Design review of a minibinder against Rru_A3059

The binder covers a broad surface of the UPF0301 protein Rru_A3059 from Rhodospirillum rubrum. Strands and helices there present mostly nonpolar side chains, while the adjoining loops offer glutamates, an arginine and the accessible backbone of several glycines.

Target sequence: MPTLLQKHEGYLTGHCLVAMPGMGDPRFEGTVIYLCAHTAEGAMGIVINRELEEISFPDIVGQLGIQPTPFCDDVRVQFGGPVETGRGFVLHTSDYQNEGTLSVDDSMALTATLDVLRAIASGDGPMRVIMALGYAGWGAGQLDGELKGNVWLTVPADRQLVFETAVKDKYTTAMGRLGIDPRLLSENAGHA

Starting design, 63 residues in three helices: SKTLKEKLLKYFKMNNEPSEFKKRILERGEDEEDEEDAKIYKFFKMAKKELVDFFNKLLKKLQ

All structures and outcomes here are computational predictions, with no experimental measurement behind them.

At the start, the binder's first helix lies against target Phe79 and Thr85. Its second sets Phe21 against target Ala37 and Met44 and pairs Arg24 and Arg28 with target Glu41. Its third runs from target Leu102 past Leu114 to Ile60. This design is the current lead until a variant surpasses it.

Variant 1 combines Y11V and K39R, and predicted affinity is essentially unchanged. Binder Val11 keeps the tyrosine's contact with target Phe79 and adds Leu52, so a ring appears unnecessary here. Binder Lys39 only grazes target Leu102, and the arginine replacing it sits near the like charge of target Lys7. Neither mutation is kept.

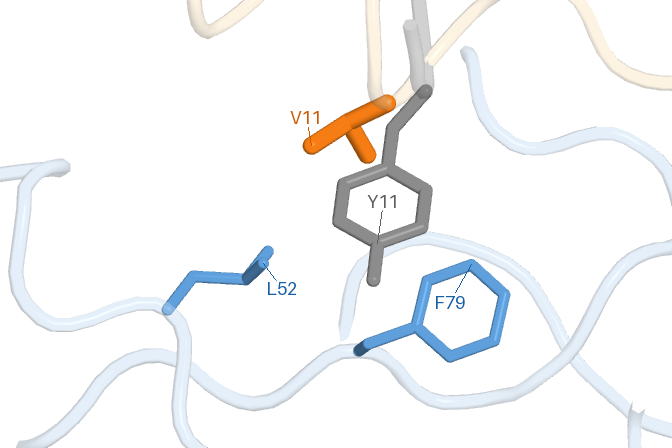
Y11V near target Leu52 and Phe79, with the old binder laid onto the new pose, the old side chain gray, the new one orange and target residues blue. Here and below, any dashes link polar atoms that lie close in one sampled model; a bond that most other predictions lack is treated as absent in the text.

With Y11I and M46K, variant 2 scores level with the current lead and is set aside. Isoleucine, like valine, reaches target Leu52 and Phe79. In the binder's third helix, Lys46 keeps the methionine's contact with target Gly100 but exchanges Glu99 for Thr113, and binder Lys42 loses its salt bridge to target Glu99.

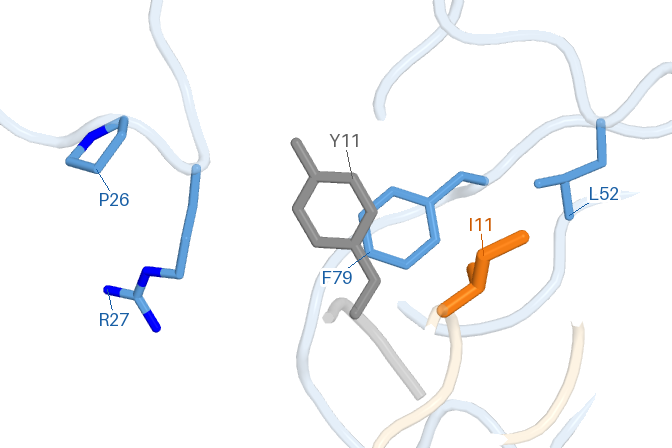
Y11I with target Pro26, Arg27, Leu52 and Phe79.

Variant 3 carries R24N and L51M, whose joint predicted effect is neutral. At binder position 24, a salt bridge to target Glu41 becomes a hydrogen bond to its backbone. Binder Met51 lies against target Arg87, whereas the leucine touches Leu64, Thr113 and Leu114. The contacts do not explain why these losses cost so little, and the current lead stands.

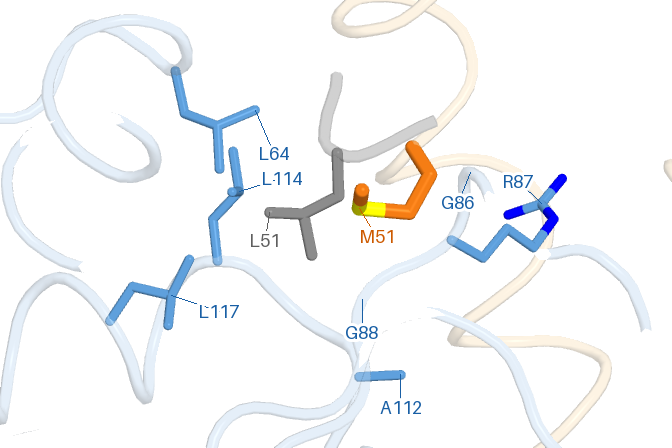
L51M among target Leu64, Arg87, Ala112 and Leu114.

Variant 4 introduces K48D and F54L in the third helix, and predicted affinity rises slightly. Binder Asp48 gives up the lysine's contacts with target Ala112 and Thr113 for a salt bridge with Arg87, although it also approaches the negative Glu84. Binder Leu54 stays on target Ile60, trades Gln63 for the nonpolar Leu64 and Leu133, and makes a backbone hydrogen bond with Gly86. Either charge pairing or better packing could account for the gain. Both mutations are carried forward.

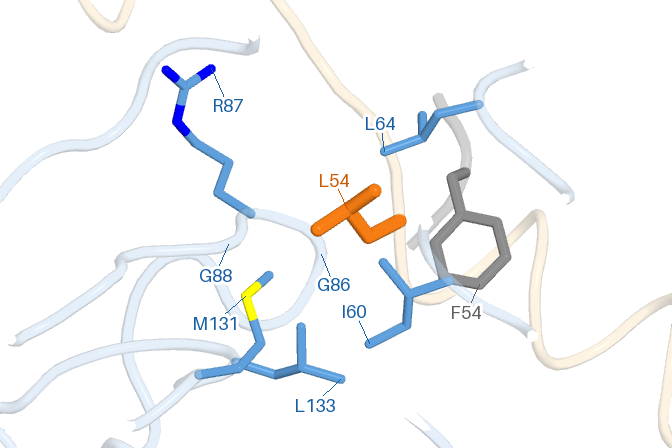
F54L with target Ile60, Leu64, Gly86 and Leu133.

In variant 5, with Y11V, N15G and V52G, the modelled interface improves. Binder Tyr11 only brushes target Phe79, while Val11 rests on Leu52 and Thr85 and bonds to the latter through its own backbone. In the binder's loop, Gly15 preserves the asparagine's backbone hydrogen bonds with target Glu84 and Thr85. Binder Gly52 gives up packing on target Leu64 and Leu114 but gains a backbone bond to Arg87. Smaller side chains may let the chains settle closer, though no single mutation can be credited. This becomes the current lead.

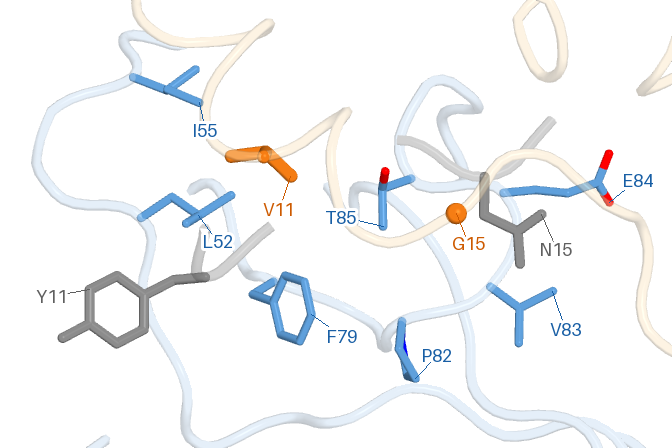
N15G and Y11V beside target Leu52, Phe79, Glu84 and Thr85.

Variant 6 pairs F43L with L62M, leaving predicted affinity about where it was. Binder Phe43 occupies a largely nonpolar patch of target Phe89, Leu102, Leu110, Thr111 and Ala112. Leucine covers nearly the same ground, losing Ala112 and adding Met44, which may explain the tolerance. Binder position 62 hardly engages the target with either side chain. The pair is not adopted.

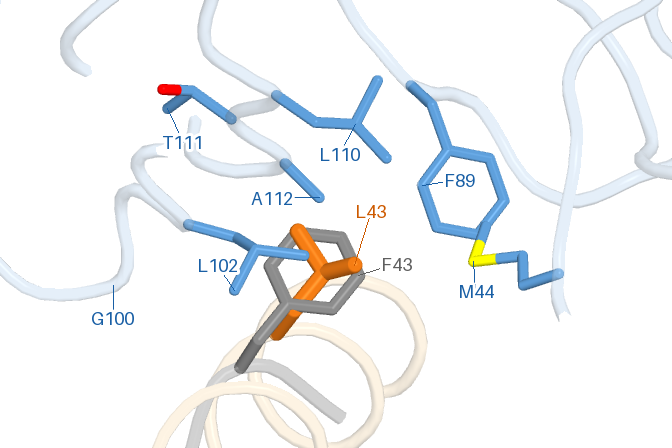
F43L against target Met44, Phe89, Leu102 and Leu110.

K39R, F43L and L62M together make variant 7, which is neither superior nor inferior by the score. Binder Leu43 and Met62 behave as before, and Arg39, like the lysine, only skims target Leu102. Exchanging positive side chains at this margin seems to matter little, and the current lead stays.

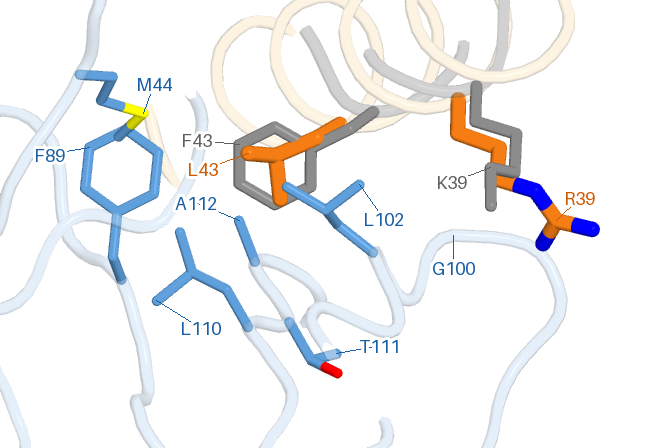
F43L and K39R with target Phe89, Gly100 and Leu102.

Variant 8 has just K39R and F43L, and the modelled interface is again about as good as the current lead's. Binder Leu43 fills the same patch, while Arg39 lies near target Lys7. The matching outcome with and without L62M suggests that this exchange at the binder's tip contributes little. Nothing is carried forward.

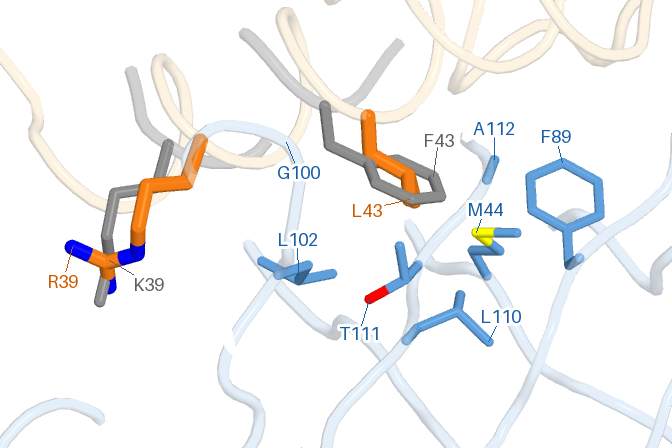
F43L and K39R with target Met44, Leu110, Thr111 and Ala112.

Variant 9 brings L51E and D53S, and predicted affinity falls. In the current lead, binder Leu51 nestles against target Gly88, Ala112, Thr113 and Leu117, with backbone hydrogen bonds to Gly88 and Ala112. Glutamate holds no lasting contact, probably because a charge is costly to bury there. Binder Ser53 sits more firmly on target Gly86 than the aspartate does, but the pair is dropped.

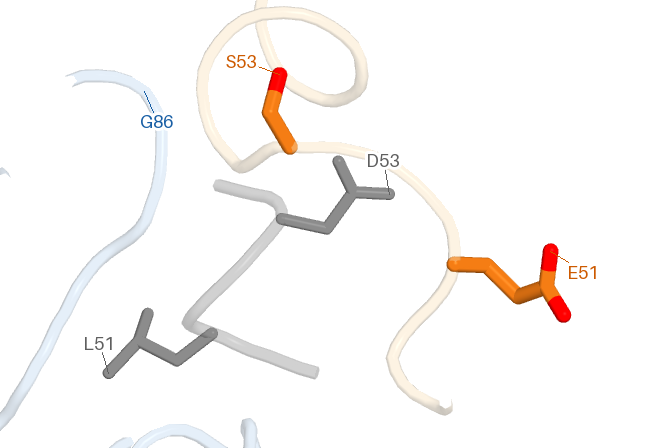
L51E and D53S near target Gly86, with the old binder laid onto the new pose.

For variant 10, L51Y and K57Y, the predicted effect is negligible. Binder Tyr51 lacks the leucine's backbone bonds but still covers target Gly88, Ala112 and Thr113, and adds Arg87 and Leu114. Binder Tyr57 leans on target Gln63, where the lysine has only a glancing contact with Leu64. A bulky uncharged residue thus seems acceptable at binder position 51, though the current lead is retained.

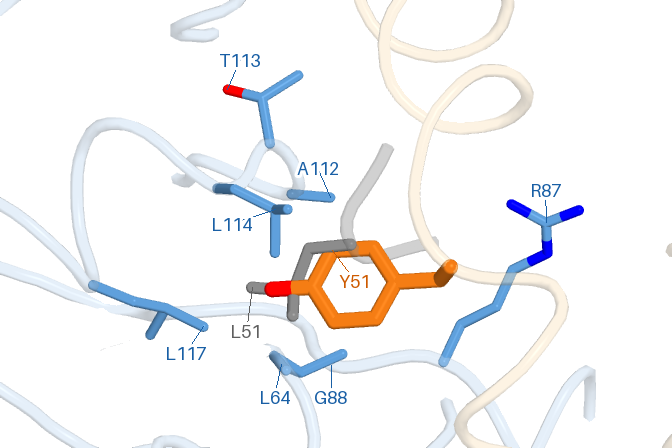
L51Y among target Arg87, Gly88, Ala112, Thr113 and Leu114.

Variant 11 makes P18L and F43A, and the modelled interface deteriorates sharply. Binder Ala43 is too short to cover the patch around target Phe89 and Leu110, keeping only faint contact with Gly100 and Leu102. In the binder's loop, Leu18 loses the proline's packing on target Glu84 and presumably its rigidity. The vacated patch is a plausible cause, but the loop change may share the blame. Both are discarded.

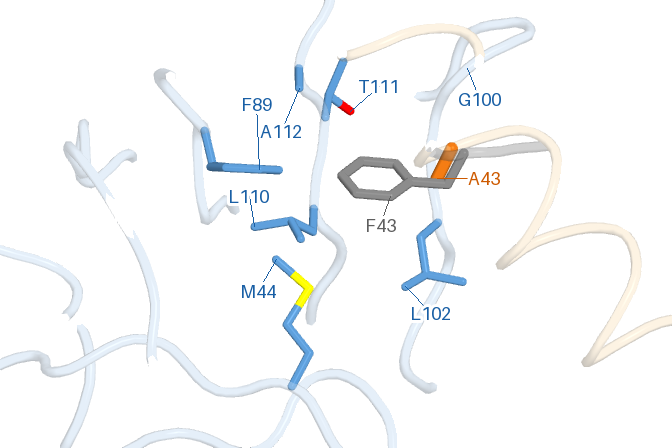
F43A with target Phe89, Gly100, Leu102 and Leu110.

Variant 12, with D37V and K39R, is superior by the score. Binder Asp37 hydrogen-bonds to target Thr39 but sits close to the negative Glu41; valine removes that charge and makes no stable contact of its own. Binder Arg39 remains marginal, while Lys42 regains its salt bridge with target Glu99. Since earlier variants containing K39R are neutral, relief of repulsion is the likelier explanation, although D37V is not tested alone. Both mutations enter the current lead.

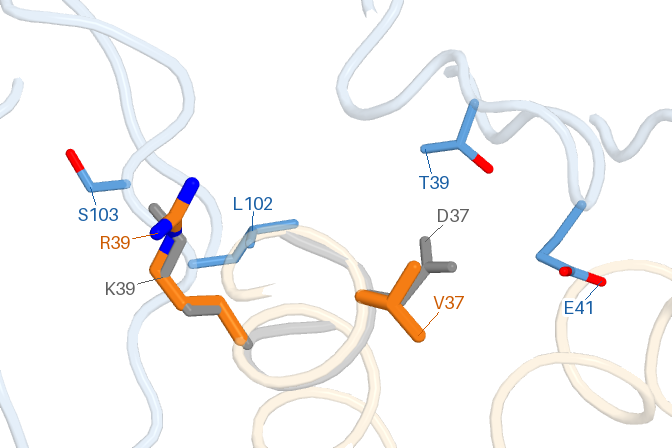
D37V and K39R near target Thr39, Glu41, Leu102 and Ser103.

E20P, I40A and F43L form variant 13, and the predicted effect is strongly negative. Binder Ala40 loses the isoleucine's contact with target Ala37 and scarcely reaches Leu102. Binder Pro20 loosens contact with target Gly139 and may disturb the start of the second helix. Binder Leu43 packs as it does in the neutral variants, so suspicion falls on the other two mutations, or on shrinking neighbouring positions 40 and 43 together. None is kept.

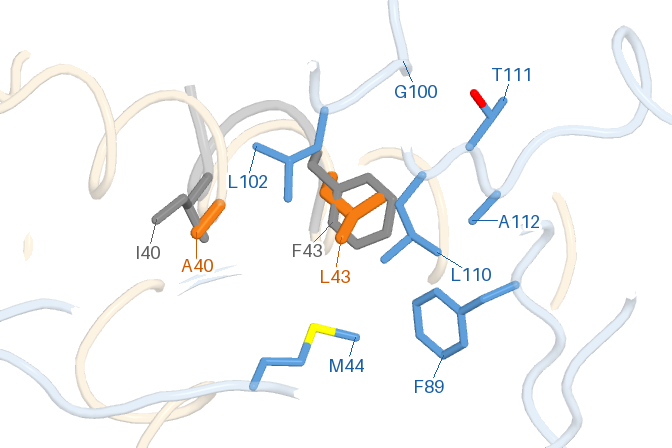
F43L and I40A with target Met44, Phe89, Leu102 and Leu110.

Variant 14 contains D48E and L58I and is inferior by the score. Despite an unchanged charge, binder Glu48 loses the aspartate's salt bridge with target Arg87, which suggests that length matters. Binder Ile58 keeps target Gln63 and adds Leu64, but binder Phe55 loses its own contact with that leucine. Either change could be responsible, and the current lead holds.

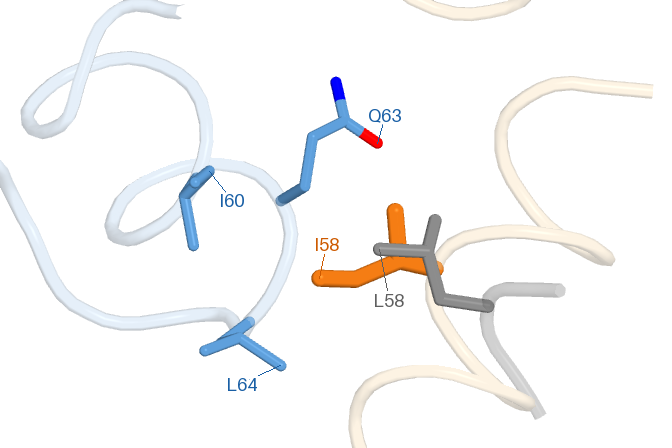
L58I beside target Ile60, Gln63 and Leu64.

In variant 15, with F21W, E36N and E50S, predicted affinity falls steeply. Binder Trp21 touches the same target residues as the phenylalanine, including Ala37 and Met44, and Ser50 preserves the glutamate's contacts with target Thr113 and Leu114. Binder Asn36 loses the contact with target Thr39. The larger ring may fit poorly, but the contacts do not explain so large a drop. The variant is rejected.

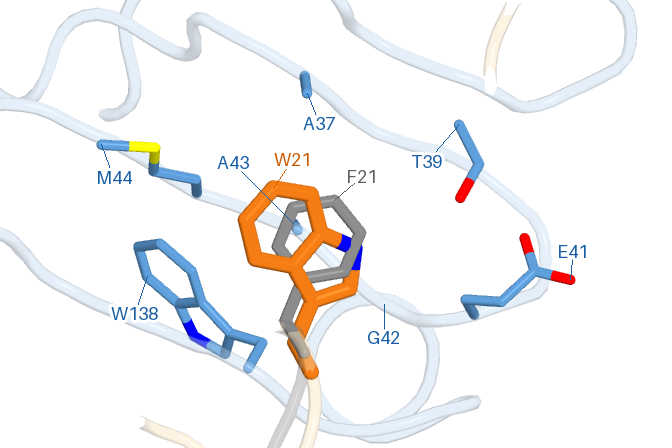
F21W among target Ala37, Glu41, Gly42, Ala43 and Met44.

The best design overall is variant 12, which carries Y11V, N15G, D37V, K39R, K48D, V52G and F54L. It is far superior to the start by the score, and its interface is predicted with confidence.

Final sequence: SKTLKEKLLKVFKMGNEPSEFKKRILERGEDEEDEEVARIYKFFKMADKELGDLFNKLLKKLQ

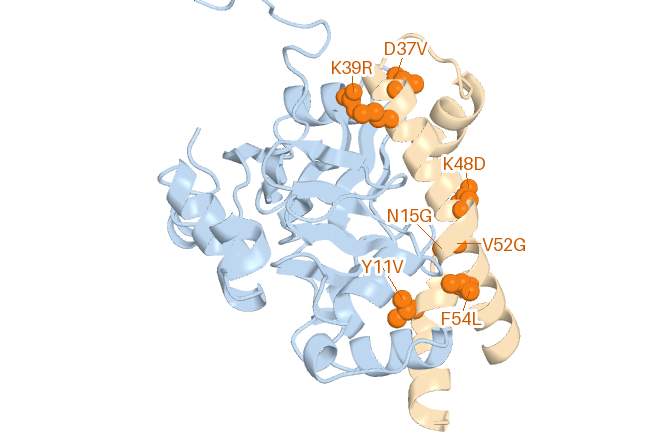
The final complex, with the target pale blue, the binder pale orange and side chains that differ from the start as orange spheres.

The predictions favor a binder with a nonpolar face spread along this surface. Binder Phe21 and Ile40 meet target Ala37, Phe43 covers the target's Phe89 and Leu110 patch, Leu51 rests on target Ala112 and Leu117, and Phe55 spans target Ile60, Leu64 and Leu133, with Leu54 nearby on target Leu114. Binder position 43 appears to need a large hydrophobic residue, phenylalanine or leucine, and position 51 a bulky uncharged one. Small residues at binder positions 11, 15 and 52 are favored as a group, with Val11 and Gly15 bonding through their backbones to the target loop around Thr85.

Around this face, the predictions favor complementary charges: binder Arg24 and Arg28 with target Glu41, Lys22 with target Glu84, Lys42 with target Glu99, and Asp48 with target Arg87. They argue against acidic residues at binder positions 37 and 51, alanine at 40 or 43, proline at 20, tryptophan at 21 and glutamate at 48. Each of these cautions is an inference from mutations made in combination.